# Side-chain preferences of a minibinder against an ascorbate-specific EIIA protein

A loop histidine, met by tyrosine and phenylalanine rings from the binder's strands, marks the site studied here on the ascorbate-specific PTS system EIIA component from Lysinibacillus. The site also takes in polar loop residues and a partly hydrophobic helical surface.

The target sequence is: MLTELLQSETIQITNEVANWQDAIRIAASPLLQQNKIEKRYIQAMIDSIEHHGPYVVLTPKVAIPHARPSDGVNELSMSLLVLQKPVYFGPDKPVYVIIILAATDHTTHLQALVDLTQVLQEPSQIDNIIGCKRAKCVMDKIKQYATKEQL

The starting design, a 92-residue minibinder, is: SLKEEISKAFGAEFVDGNFLIADGVLVNIRFMSDPNDPNDRFFYIVGRDLKTGLFFHAYGFSEDPDATDAEVAALIKELYDASLDAFRKANQ

All structures and outcomes are computed rather than measured, with each effect judged by comparing predicted interfaces. Each candidate makes one substitution in the running best and is ranked against it.

## The central strands and helix 2

Y59W, on binder strand 4, leaves the ranking about the same and is not kept. Like tyrosine, tryptophan lies against target H66, L101, H109 and L113, with a backbone hydrogen bond to H109. Its larger ring also reaches target I64, to no evident advantage.

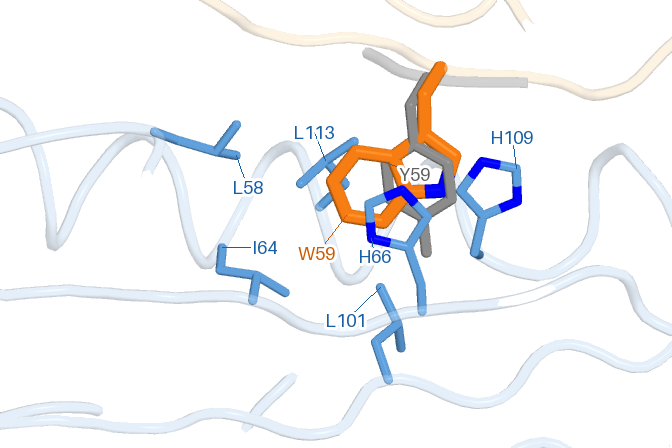
Y59W is shown with the old side chain in gray, the new one in orange and target residues, including I64, H66 and H109, in blue. Throughout, dashed lines are the polar contacts of just the one model drawn; the text counts only contacts that most of the models share.

Y44I, on strand 3, gives a poorer predicted binder, so tyrosine stays. Y44 rests against target Y55, L58 and H66 and hydrogen-bonds to H66. The variant cannot be placed reliably, so its contacts are unknown, but isoleucine plausibly suffers from having neither the broad ring nor the hydroxyl.

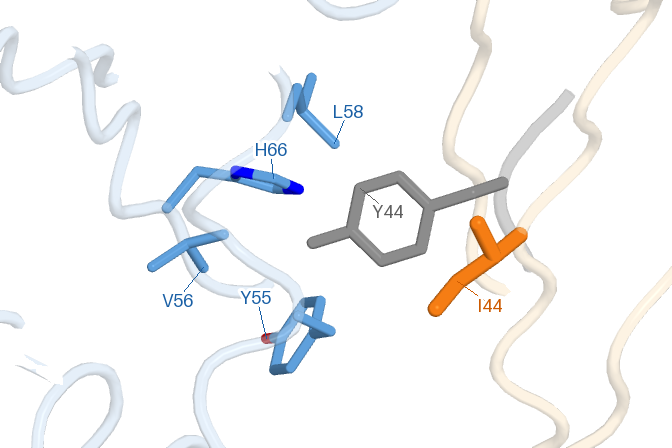
Y44I is shown with target Y55, V56, L58 and H66.

A86L, on helix 2, ranks better and becomes the running best. Alanine touches only target V114, whereas leucine spans L110, Q111 and V114. Fuller coverage of this largely nonpolar helical patch probably accounts for the gain, which comes even though binder D40 loses its packing and salt bridge with target R68.

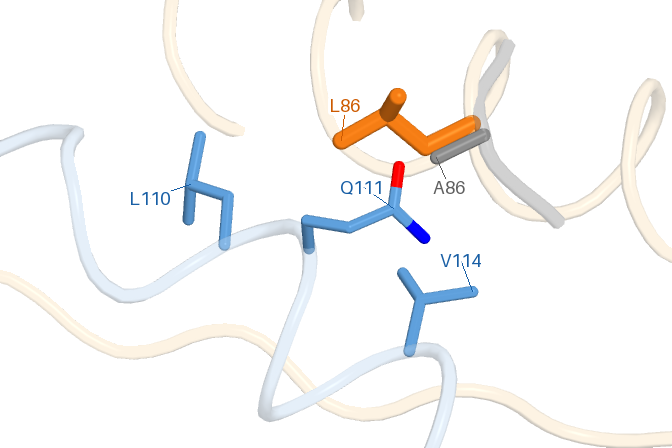
A86L is shown with target L110, Q111 and V114.

## Strand 4 and the loop that follows it

Y59F makes no appreciable difference, and tyrosine is retained. Phenylalanine reproduces the packing against target H66, L101, H109 and L113, along with the backbone hydrogen bond. The tyrosine hydroxyl therefore appears dispensable here.

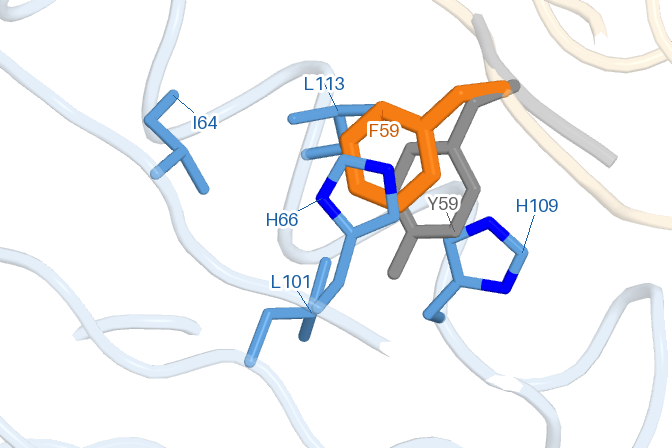
Y59F is shown among target I64, H66, L101, H109 and L113.

With E63I, in the loop after strand 4, the candidate ranks far worse and is set aside. Glutamate lies against target R68 and H106 and hydrogen-bonds to S70, while the variant has no dependable bound arrangement. A likely reason is that isoleucine brings a wholly nonpolar side chain into polar surroundings, where it can neither accept a hydrogen bond nor complement the arginine's charge.

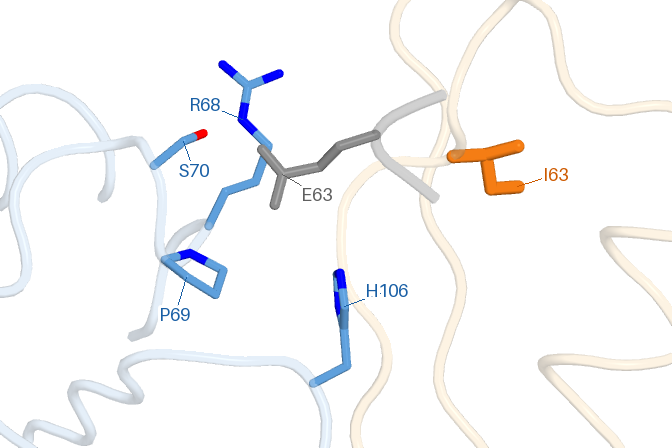
E63I is shown with the variant laid onto the earlier design's pose, beside target R68, P69, S70 and H106.

H57I, on strand 4, yields a better predicted binder and joins A86L in the running best. Histidine contacts target L58, L113 and T117. Isoleucine keeps only L58 and T117, and binder D34 also comes away from target H51. The extent of contact thus does not explain the gain, though an aliphatic side chain that favors strands may suit this leucine-lined surface better than a polar imidazole.

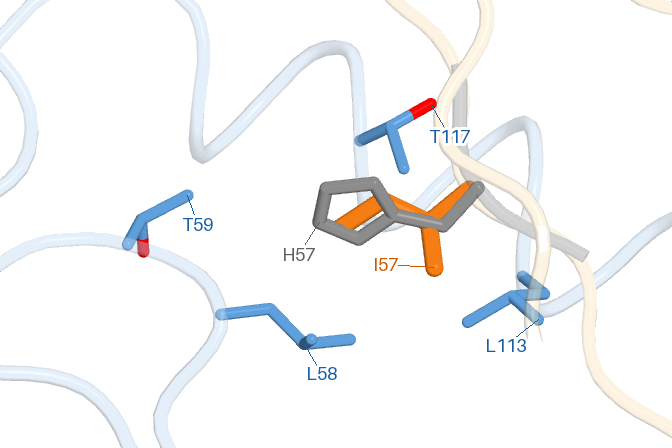
H57I is shown with target L58, T59, L113 and T117.

F55L, on the same strand, ranks worse and is dropped. The phenyl ring sits against target T59, L120 and Q121, but leucine preserves only the backbone hydrogen bond to Q121. Elsewhere, binder L86 loses contact with target V114, and binder N91 gains a hydrogen bond to target Q118. Hydrophobicity alone seems insufficient at position 55, where the ring's reach and flat face probably matter.

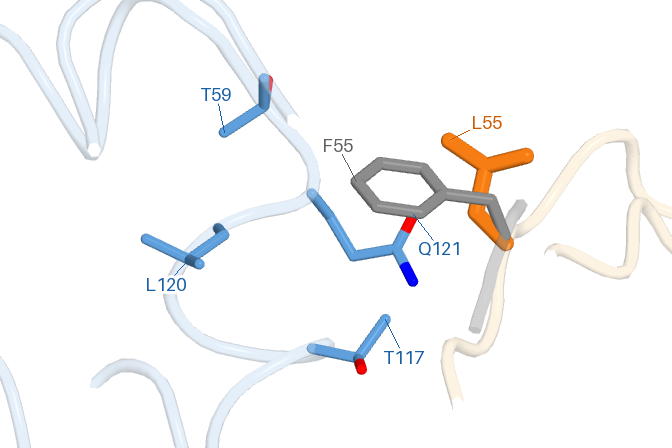
F55L is shown with target T59, T117, L120 and Q121.

## The margins of the interface

S33N, on strand 2, ranks about level with the running best, which stands. Serine only grazes target H52, and asparagine finds no consistent partner, as might be expected of a position that contributes little.

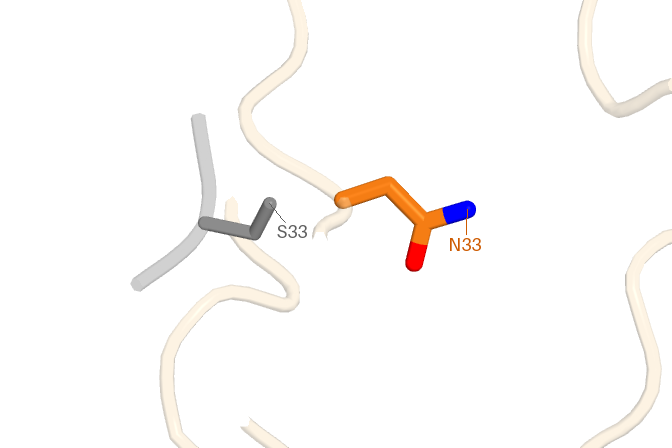
S33N is shown with the old binder laid onto the new pose and no target residue near enough to draw.

The loop substitution S62V ranks better and is carried forward with H57I/A86L. Serine has no lasting contact with the target, whereas V62 makes a backbone hydrogen bond to target R68. That arginine also gains a backbone hydrogen bond with binder R41, and its packing against binder E63 gives way to a salt bridge. Binder D34 acquires a hydrogen bond to target H51, while binder M32 leaves target Y55 and binder F61 loses its backbone hydrogen bond to target H106. Since a valine side chain cannot hydrogen-bond, its effect is probably indirect: branching near the backbone may hold the loop in a shape that receives R68.

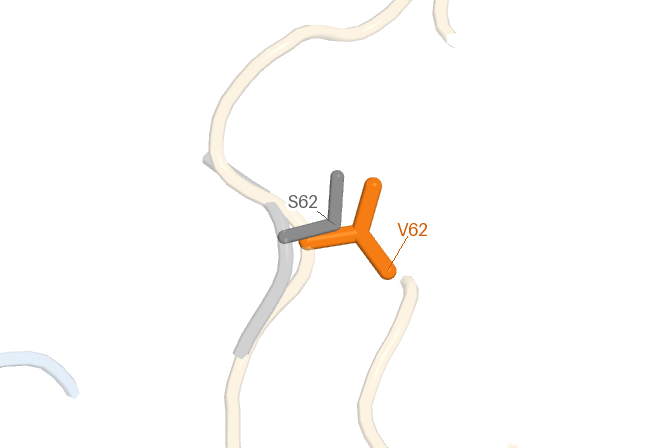
S62V is shown with no target residue near enough to draw.

L79T, on helix 2, has essentially no effect on rank and is not adopted. In the running best, leucine only skims target H106, T107 and L110. Threonine settles against L110, and binder E63 gains packing and a hydrogen bond with target H106, but these added contacts bring no clear benefit.

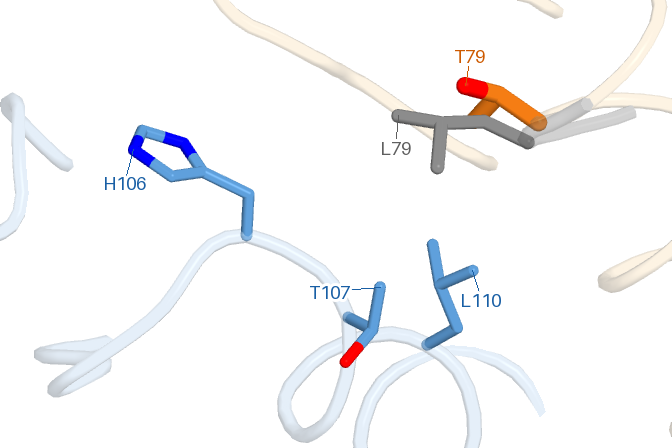
L79T is shown with target H106, T107 and L110.

## The central pocket and its polar surroundings

Y59A is a poorer predicted binder, and the running best keeps tyrosine. Alanine preserves the backbone hydrogen bond to target H109 but gives up all packing against H66, L101, H109 and L113. Other contacts shift too: binder F42 trades target H52 and Y55 for A67, binder R30 and M32 pick up target Y55, and binder R41 loses its bond to target R68. A methyl group probably leaves the pocket underfilled.

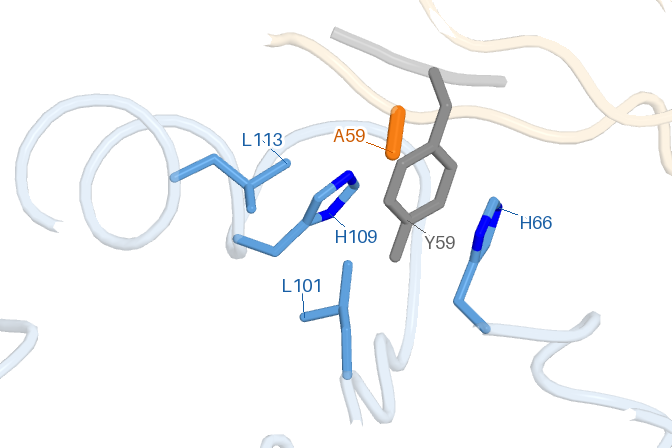
Y59A is shown with target H66, L101, H109 and L113.

After E63T the ranking is about unchanged, so glutamate remains. Its salt bridge with target R68 is replaced by a glancing touch from threonine, suggesting that the charge is not essential. Threonine's polarity may explain why it fares differently from isoleucine. However, this candidate also carries H57I/S62V, and the backbone bonds now holding R68 may make position 63 less important.

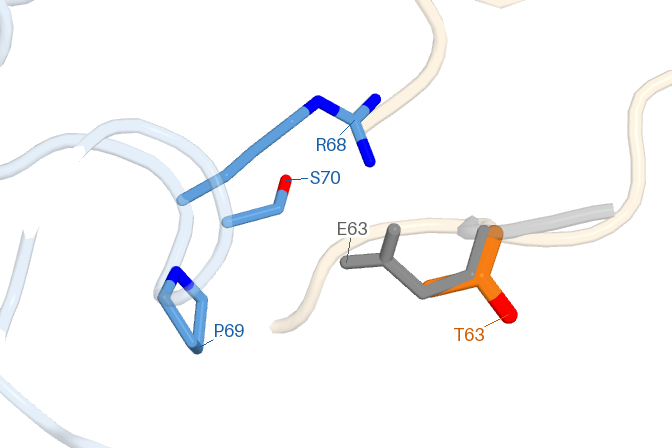
E63T is shown with target R68, P69 and S70.

N91H, near the end of helix 2, ranks neither better nor worse and is not retained. Asparagine's hydrogen bond to target K148 is exchanged for histidine packing against target Q118. The two interactions may be of similar value, or both may be minor.

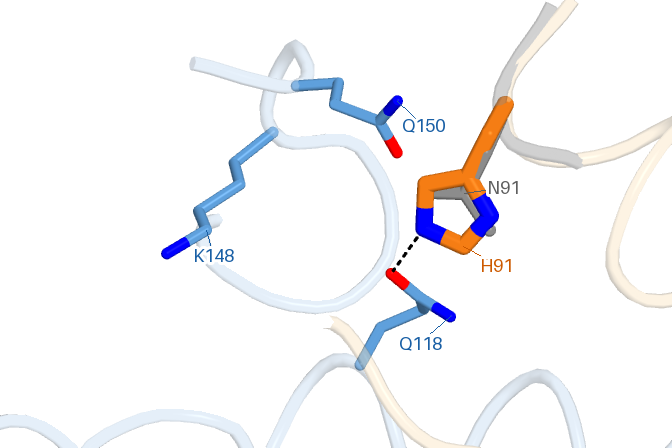
N91H is shown with target Q118, K148 and Q150.

S33A gives a comparable predicted binder, and serine stays. Both residues merely brush target H52 from strand 2. Together with S33N, this suggests that the interface does not depend on the serine hydroxyl.

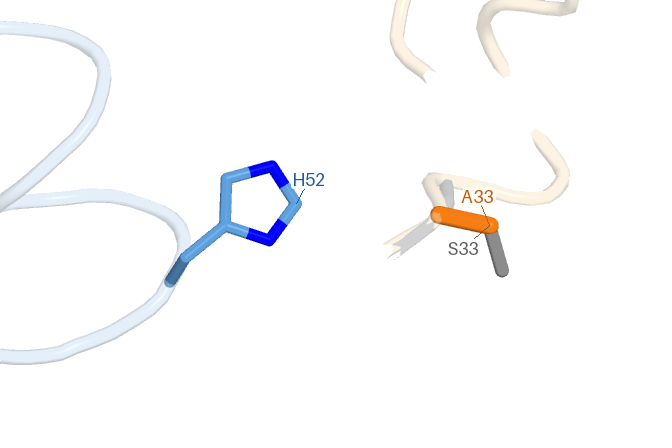
S33A is shown with target H52.

Y59L ranks on a par with the running best and does not replace it. Leucine holds the packing against target H66 and L113 and the backbone hydrogen bond to H109, but no longer packs against L101 or H109. Binder R41 and E63 also lose their bonds to target R68. Set beside alanine, the result implies that the pocket needs some hydrophobic bulk, though not necessarily a ring.

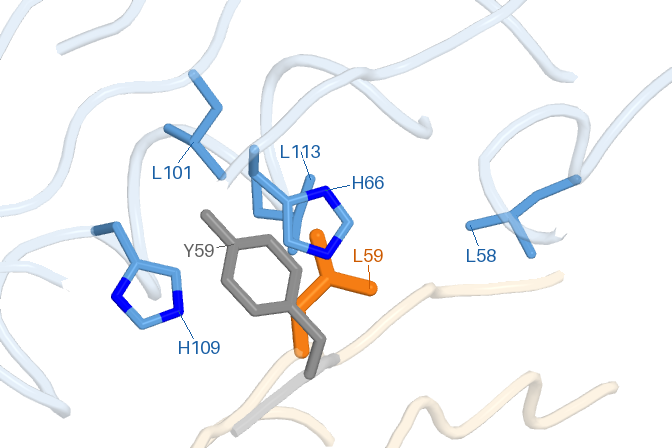
Y59L is shown with target L58, H66, L101, H109 and L113.

## The interface as a whole

The best design overall carries H57I/S62V/A86L. It ranks far better than the start, and its interface is predicted with confidence.

Its sequence is: SLKEEISKAFGAEFVDGNFLIADGVLVNIRFMSDPNDPNDRFFYIVGRDLKTGLFFIAYGFVEDPDATDAEVAALIKELYDASLDLFRKANQ

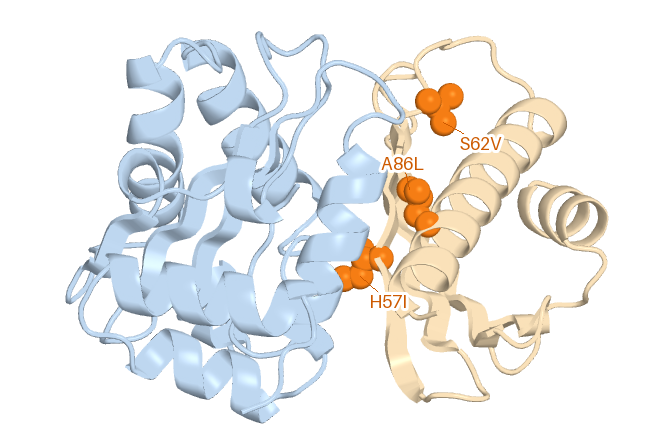
The final complex is shown with the target in pale blue, the binder in pale orange and the side chains that differ from the start as orange spheres.

The predictions favor a hydrophobic strand face at the center of this site. Binder position 59 needs bulk against target H66 and L113, with tyrosine, phenylalanine, tryptophan and leucine serving about equally. Tyrosine is preferred to isoleucine at 44, beside target L58, and phenylalanine to leucine at 55, against target T59, L120 and Q121. Aliphatic side chains suit two further positions: isoleucine at 57, on target L58 and T117, and leucine at 86, across target L110, Q111 and V114.

Around target R68, the predictions favor backbone hydrogen bonding, with valine at binder position 62 and a polar residue at 63, either glutamate or, at least alongside V62, threonine. Binder positions 33, 79 and 91 are indifferent to the substitutions tried. The changes to avoid are shrinking 59 to alanine, giving up the rings at 44 and 55, and placing a nonpolar residue such as isoleucine at 63.